Mutating a nanobody against the copper chaperone CopZ

The target was the bacterial copper chaperone CopZ: METIKFKVTGMSCEHCVKRVEESVLTINGVEKVKVHLKKGIAKVKYNQQLATPAKINDAVIAAGYEASIVE

The starting binder was a nanobody of 124 residues: QVQLVESGGGLVQAGDSLTLSCAASGRSFSDYAMGWFRQHPGKEREFVASIGSVGGFTYYADSVKGRFTISRDDVKNMVYLQMNSLKPEDTAVYYCAARDSIYSPGRPENYEYWGQGTQVTVSS

Co-folded model of the target and the binder:
């Protein structure tokens, strides 16, 4: 299990947070995601055998937001 | 503090359809992702379906894809499981459950609140 952080922009409300969380959870191997709205940070716990930071980033983009890896 | 009550179970024939309902009470139902699990006698609960709290994201076990449809009505505080083309292997107690949207949908340990279950029996 690994944990990684993403900077996420374009979120304005708690519904945006939940959209990001649910979209990231569609990636096989993601176990938990926590989004901090005010800081614009998503913290993701995932199985590195099944998922990659790139696939997780793509899920955030697919939900309609900009994202980049912070570590 | 969410209470869940399942209904709609019963005895049906193979190939039939059945709709399960889950009535939720308590505040903040719309904040939870919802799921359906099932349990065969002597076995662990297995994931059937889940629907997210926002955005209409749905998740299905491979064994039910194309046959079952999960939906929710946040005005009525209801979750539904439409079960089509039922098979004898779908026979189980079906449970409605609620999870925080931060956790993955497929593990029973991720669900905080559970209903008491409704029996579905499919005869050949």
């Amino acid at each position: 299990m690994e944990t990684i952080k993403f900077k996420v922009t374009g979120m304005s409300c708690e519904h945006c947070v939940k959209r990001v969380e649910e979209s990231v959870l569609t990636i096989n191997g993601v176990e938990k995601v926590k989004v901090h709205l005010k800081k614009g940070i998503a913290k993701v716990k995932y199985n590195q055998q099944l998922a990659t930071p790139a696939k997780i980033n793509d899920a955030v983009i697919a939900a309609g937001y900009e994202a980049s890896i912070v570590e | 503090q969410v209470q869940l009550v399942e209904s709609g179970g019963g005895l049906v024939q193979a190939g039939d359809s059945l709709t399960l309902s889950c009535a939720a009470s308590g505040r903040s139902f719309s904040d939870y992702a919802m799921g359906w699990f099932r349990q065969h006698p002597g076995k662990e609960r297995e994931f059937v379906a889940s629907i997210g709290s926002v955005g209409g994201f749905t998740y299905y076990a491979d064994s039910v894809k194309g046959r079952f449809t999960i939906s929710r009505d946040d005005v009525k505080n209801m979750v539904y499981l439409q079960m089509n083309s039922l098979k004898p292997e779908d026979t189980a107690v079906y449970y409605c459950a609620a999870r925080d949207s931060i956790y993955s949908p497929g593990r029973p340990e991720n669900y905080e609140y559970w209903g008491q279950g409704t029996q579905v029996t499919v005869s050949s």

Residues are numbered sequentially along each chain, not by an antibody scheme. Every structure and outcome described here was predicted by computation, and none was measured.

The site comprised a helical face of the target, from H15 to T26, and a neighboring strand, from E31 to K34. The binder's CDR2 lay against the helix, while CDR3 touched the helix and paired with the strand. In CDR1, binder D31 formed a salt bridge with target K18. Each candidate was compared with the template, the best design up to that point.

1. S104A left the predicted ranking essentially unchanged. Binder S104, in CDR3, rested against target E31 and shared a backbone hydrogen bond with it. Alanine did the same, which suggested that the serine hydroxyl contributed little. With nothing gained, the starting design remained the template.

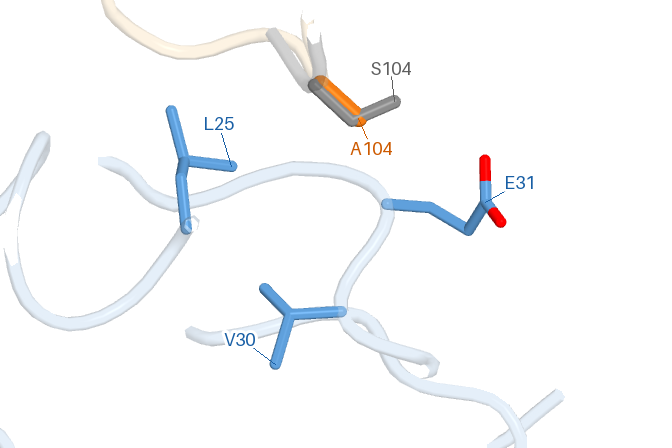
S104A beside target L25, V30 and E31, with the old side chain in gray, the new one in orange and target residues in blue. Dashes in these pictures mark polar contacts in a single prediction; the text follows the consensus of the predictions, so the two can differ.

2. Combining S101H and Y103A in CDR3 gave a predicted loss. In the template, binder S101 hydrogen-bonded to target E21, and binder Y103 lay against target K32. The candidate could not be placed reliably on the target. Either the bulkier histidine or the missing aromatic ring could have been responsible, and neither mutation was kept.

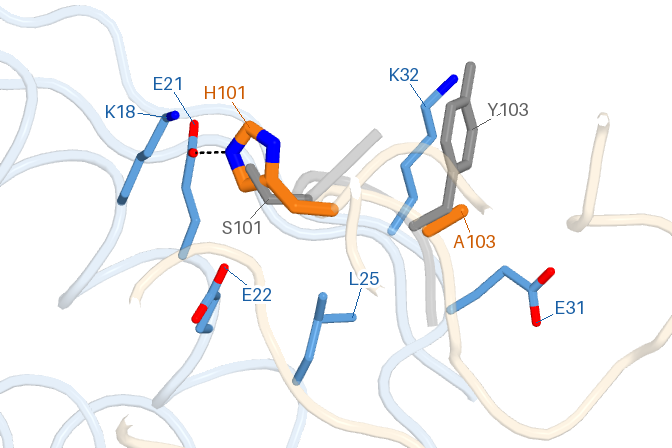
S101H and Y103A with target K18, E21, E22, L25, E31 and K32.

3. V54I, in CDR2, produced a predicted gain. The valine had packed against target H15, K18 and R19. Isoleucine contacted H15, K18 and E22, and its backbone hydrogen-bonded to E22. Binder S53 also gained a hydrogen bond to target E22, while binder D31, Y59 and S101 lost bonds to target K18, E22 and E21, respectively. The extra carbon may have fitted the helix surface better, although the contacts changed too widely to be sure. This candidate became the template.

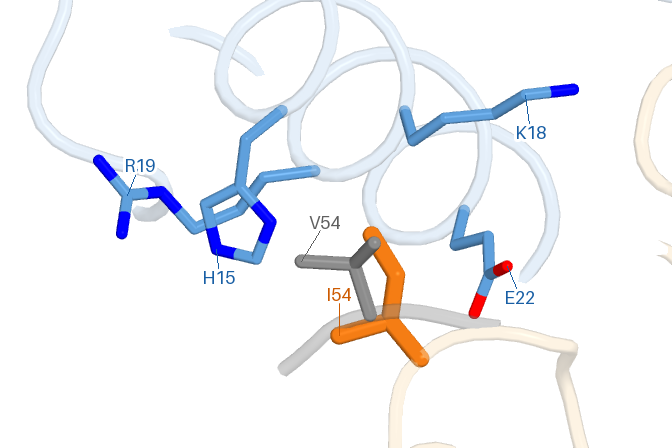
V54I against target H15, K18, R19 and E22.

4. A predicted loss followed S101A. In the new template, binder S101 hydrogen-bonded to target K18. Alanine, having no hydroxyl, only grazed target E22 and L25. A small polar group therefore seemed useful beside this charged part of the helix, and serine was retained.

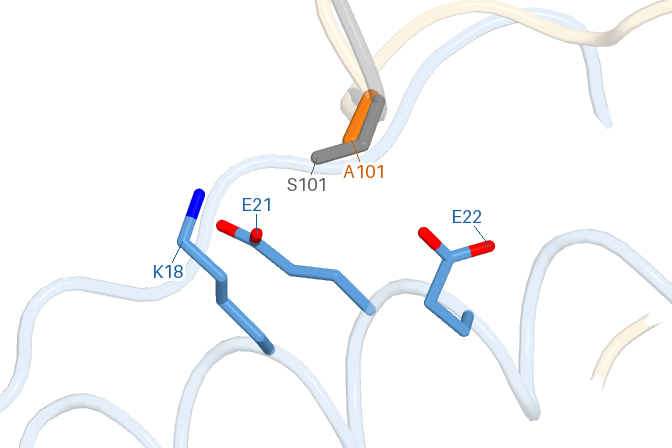
S101A near target K18, E21 and E22.

5. I102L caused a large predicted loss. Binder I102, in CDR3, packed against target K32 and V33 and made a backbone hydrogen bond with V33. With leucine, no dependable model of the complex emerged. The two side chains are equal in size, but isoleucine branches closer to the backbone and favors an extended conformation, which may have suited pairing with the target strand. The template kept I102.

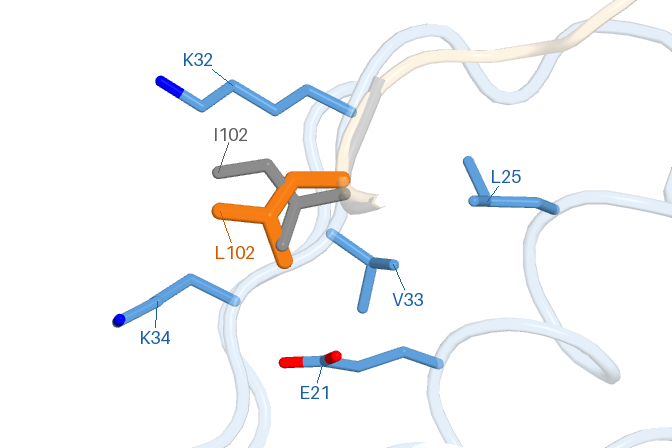
I102L with target E21, L25, K32, V33 and K34.

6. For D100E, the result was a large predicted loss. Binder D100, in CDR3, had no persistent contact with the target, yet lengthening it by one carbon left the binding pose uncertain. The contacts offered no explanation, and the candidate was set aside.

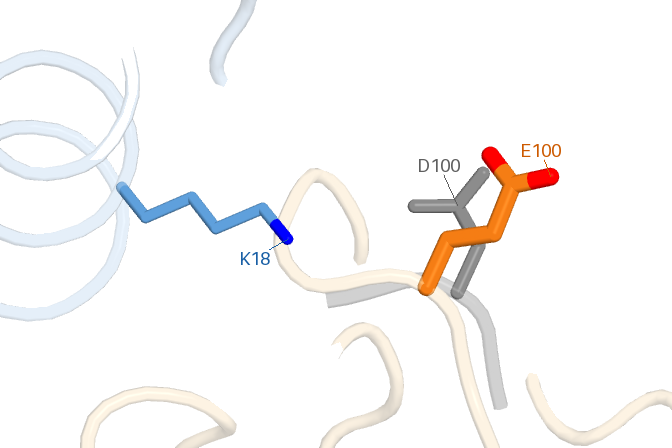
D100E shown with target K18.

7. G52K brought a large predicted loss. This CDR2 glycine only brushed target E22. Lysine might seem a natural partner for that acid, but the candidate had no reliable pose. The position may have lacked room for a side chain, or needed glycine's backbone freedom. Glycine stayed.

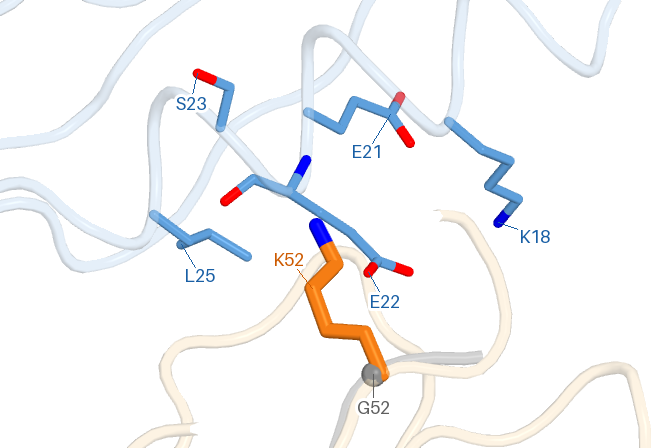
G52K, laid onto the template's pose, with target K18, E21, E22, S23 and L25.

8. Together, S53Q and D100E gave a predicted loss. Binder S53, in CDR2, had hydrogen-bonded to target E22 through both backbone and side chain. Glutamine kept the backbone bond and leaned against target K18, while binder E100 made no lasting contact. Binder Y59 and S101 regained bonds to target E22 and E21, but binder I54 and N110 lost theirs to target E22 and E31. The loss was milder than with D100E alone, hinting that glutamine helped, but the template was unchanged.

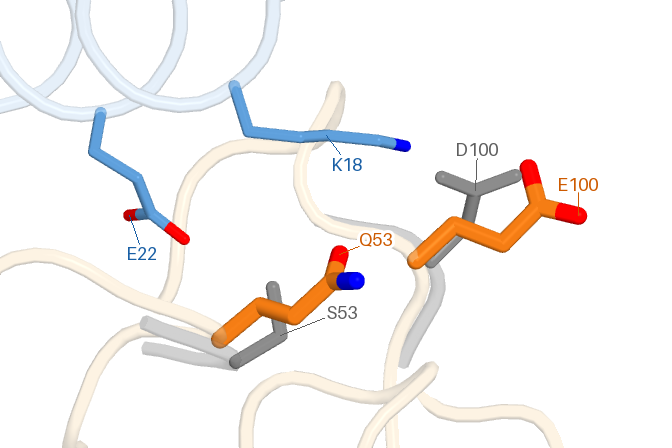
S53Q and D100E with target K18 and E22.

9. Y59M led to a predicted loss. Binder Y59, in CDR2, donated a hydrogen bond to the backbone of target E22 and rested on target T26. Methionine offers neither a hydroxyl nor a rigid ring, and the candidate's placement became uncertain. Tyrosine, which plausibly anchored this end of the helix, was retained.

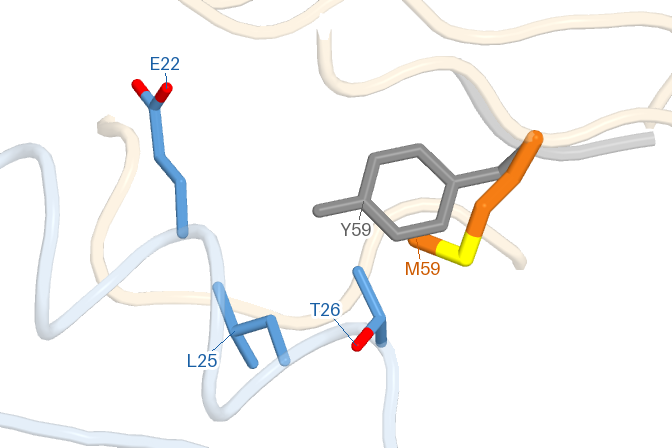
Y59M beside target E22, L25 and T26.

10. Pairing G56E with D100E yielded a predicted gain. Binder G56, in CDR2, had made no stable contact, whereas the glutamate packed against target R19 and formed a salt bridge with it. Binder E100 still had no steady partner. Binder Y59 added contact with target L25, and binder I54 lost its backbone bond to target E22. Since D100E alone had fared poorly on the same template, the gain pointed to G56E and its pairing of opposite charges. Both mutations entered the template.

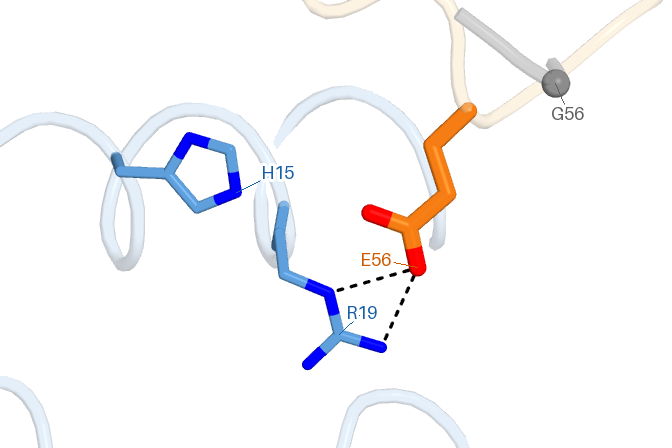
G56E next to target H15 and R19.

11. I54T with R99T resulted in a large predicted loss. Binder I54 had been packing against target H15, K18 and R19. Binder R99, in CDR3, had begun in a salt bridge with target E22 but by now only skimmed target L25. The candidate gave no trustworthy pose. The smaller, polar T54 may have weakened the packing, or removing the arginine may have disturbed CDR3; the two effects could not be separated. Both mutations were dropped.

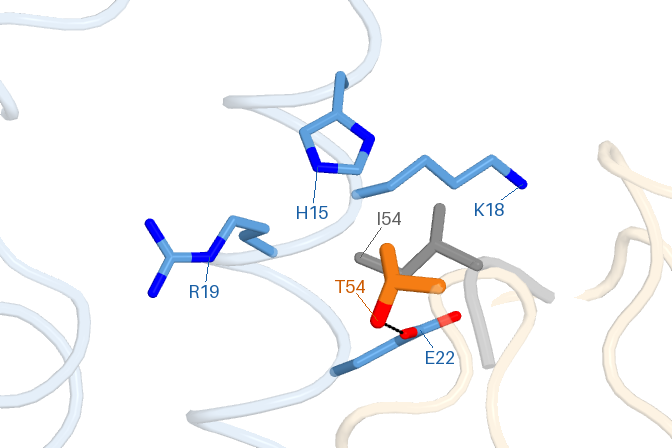
I54T with target H15, K18, R19 and E22.

12. S104R incurred a large predicted loss. Arginine preserved serine's packing and backbone bond with target E31, and added hydrogen bonds to target N28 and the backbone of V30. Binder D31 also regained its salt bridge with target K18. However, binder E56 lost its packing on target R19, and binder Y59 lost contact with target L25. Accommodating the long side chain may have shifted CDR2 on the helix, at a cost the new bonds did not repay. The template kept serine.

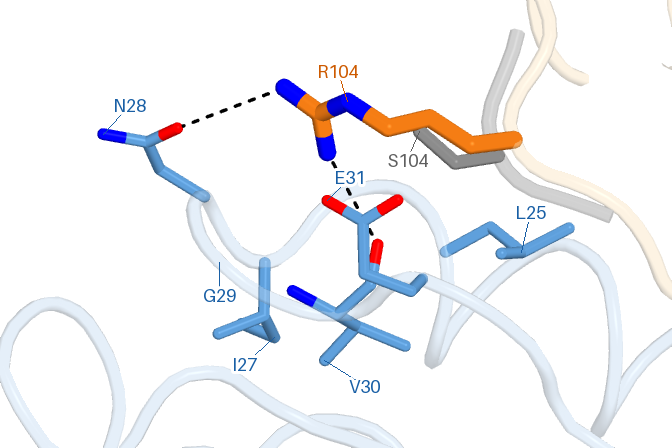
S104R among target L25, I27, N28, G29, V30 and E31.

13. S53Q on its own delivered a predicted gain. As in candidate 8, binder position 53 kept its backbone bond to target E22 and exchanged serine's side-chain bond for packing against target K18. Glutamine's greater reach probably made that exchange worthwhile. This candidate differed from candidate 8 only by carrying binder E56, which showed how much an outcome could depend on the surrounding sequence. It became the template.

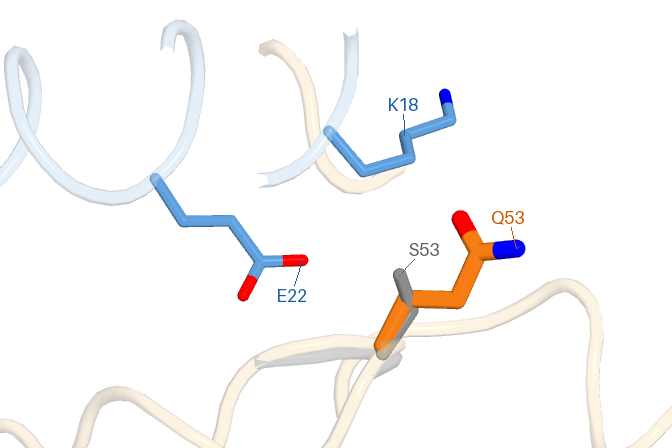
S53Q with target K18 and E22.

14. The combination of Y59L and S101R registered a predicted loss. Binder Y59 had bonded to the backbone of target E22 and packed against L25 and T26, whereas leucine scarcely reached T26. Binder R101 formed a salt bridge with target E21, but replaced serine's hydrogen bond to target K18 with close contact between like charges. Binder Q53 and N110 gained bonds to target K18 and E31, and binder I102 lost its packing on target V33. Either mutation could have been costly, and neither was adopted.

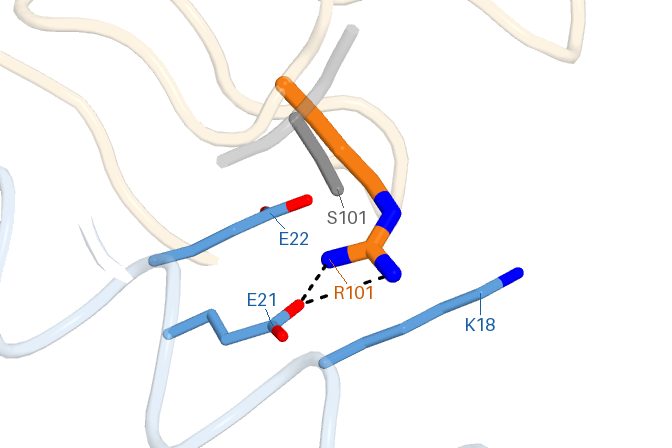
S101R near target K18, E21 and E22.

15. Reverting two CDR2 residues, through Q53S and I54V, meant a large predicted loss. Serine kept the backbone bond to target E22 but lacked glutamine's packing on K18, while valine touched the same target residues as isoleucine. Binder D31 recovered its salt bridge to target K18, and binder Y59 and R99 their interactions with target E22. Meanwhile, binder E56 stopped packing on target R19, and binder S101 lost its bond to target K18. The larger pair apparently seated the loop better, in keeping with their separate gains, and both remained in the template.

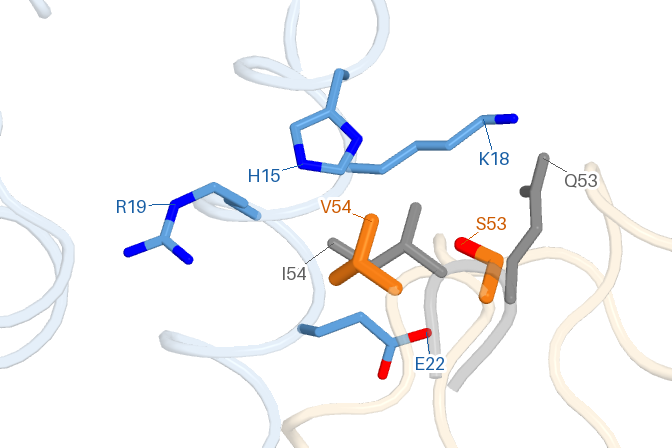
I54V and Q53S against target H15, K18, R19 and E22.

16. With S104D came a large predicted loss. The mutation put an acid where binder S104 had packed and paired with target E31, and no convincing pose was found. Charge repulsion was a plausible cause. Since alanine was tolerated and arginine was not, the position seemed to prefer a small, uncharged residue. The candidate was discarded.

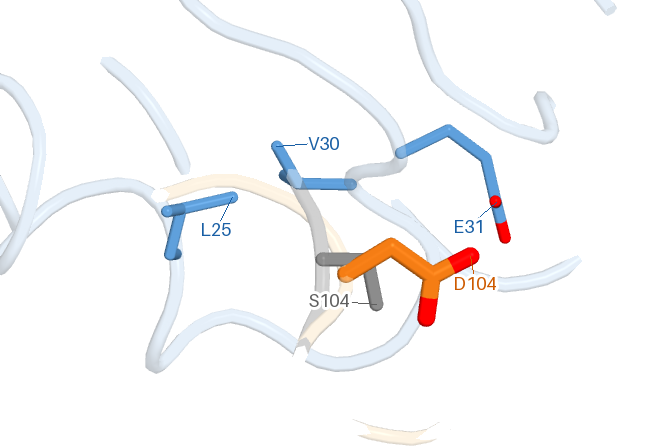
S104D, laid onto the template's pose, with target L25, V30 and E31.

17. G52P ended in a large predicted loss. Binder G52 had touched target E22 only lightly, but with proline the complex could not be modelled with confidence. Proline adds bulk and restricts the backbone, so the result agreed with G52K in suggesting a need for space or flexibility. The template was unchanged.

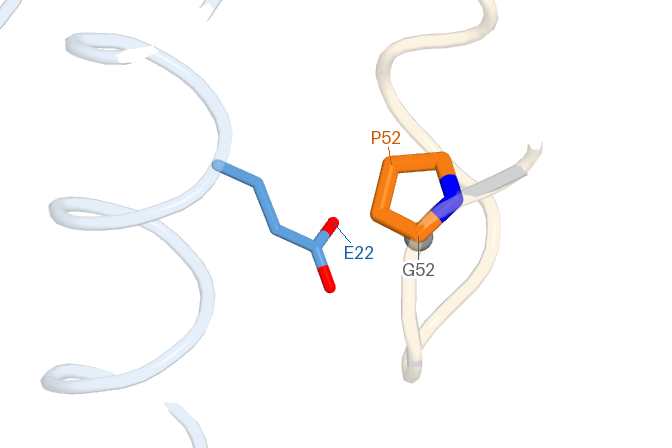
G52P beside target E22.

The best design was candidate 13, carrying S53Q, V54I, G56E and D100E. It showed a large predicted gain over the start, and its interface was modelled with moderate confidence.

Its sequence was: QVQLVESGGGLVQAGDSLTLSCAASGRSFSDYAMGWFRQHPGKEREFVASIGQIGEFTYYADSVKGRFTISRDDVKNMVYLQMNSLKPEDTAVYYCAARESIYSPGRPENYEYWGQGTQVTVSS

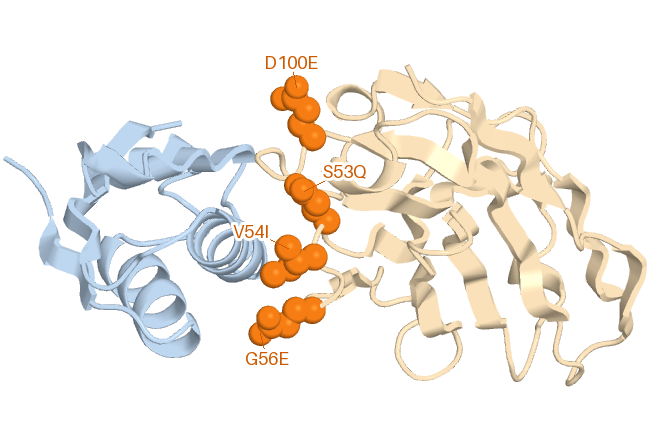
The final complex, with the target in pale blue, the binder in pale orange and side chains that differ from the start as orange spheres.

Along the target helix, the predictions favored a binder with glutamine at 53 to reach target K18, isoleucine at 54 against target H15, K18 and R19, and glutamate at 56 to pair with target R19. Binder Y59 supplied a ring against target L25 and T26 and a hydroxyl for the backbone of E22, while the small, polar binder S101 bonded to target K18. Binder F57, never mutated, covered target R19, E22, S23 and T26.

Along the target strand, they favored backbone pairing through a beta-branched isoleucine at binder position 102 and a small, neutral residue at 104. Binder Y103 rested on target K32 and binder R107 formed a salt bridge with target E31, although neither was tested alone.

The predictions argued against replacing binder G52 with lysine or proline, I102 with leucine, or Y59 with a nonaromatic residue, and against removing the hydroxyl at 101 or placing either charge at 104. D100E was carried along with no evidence of a benefit of its own. Added polar bonds were not enough for a predicted gain when packing against the helix was lost.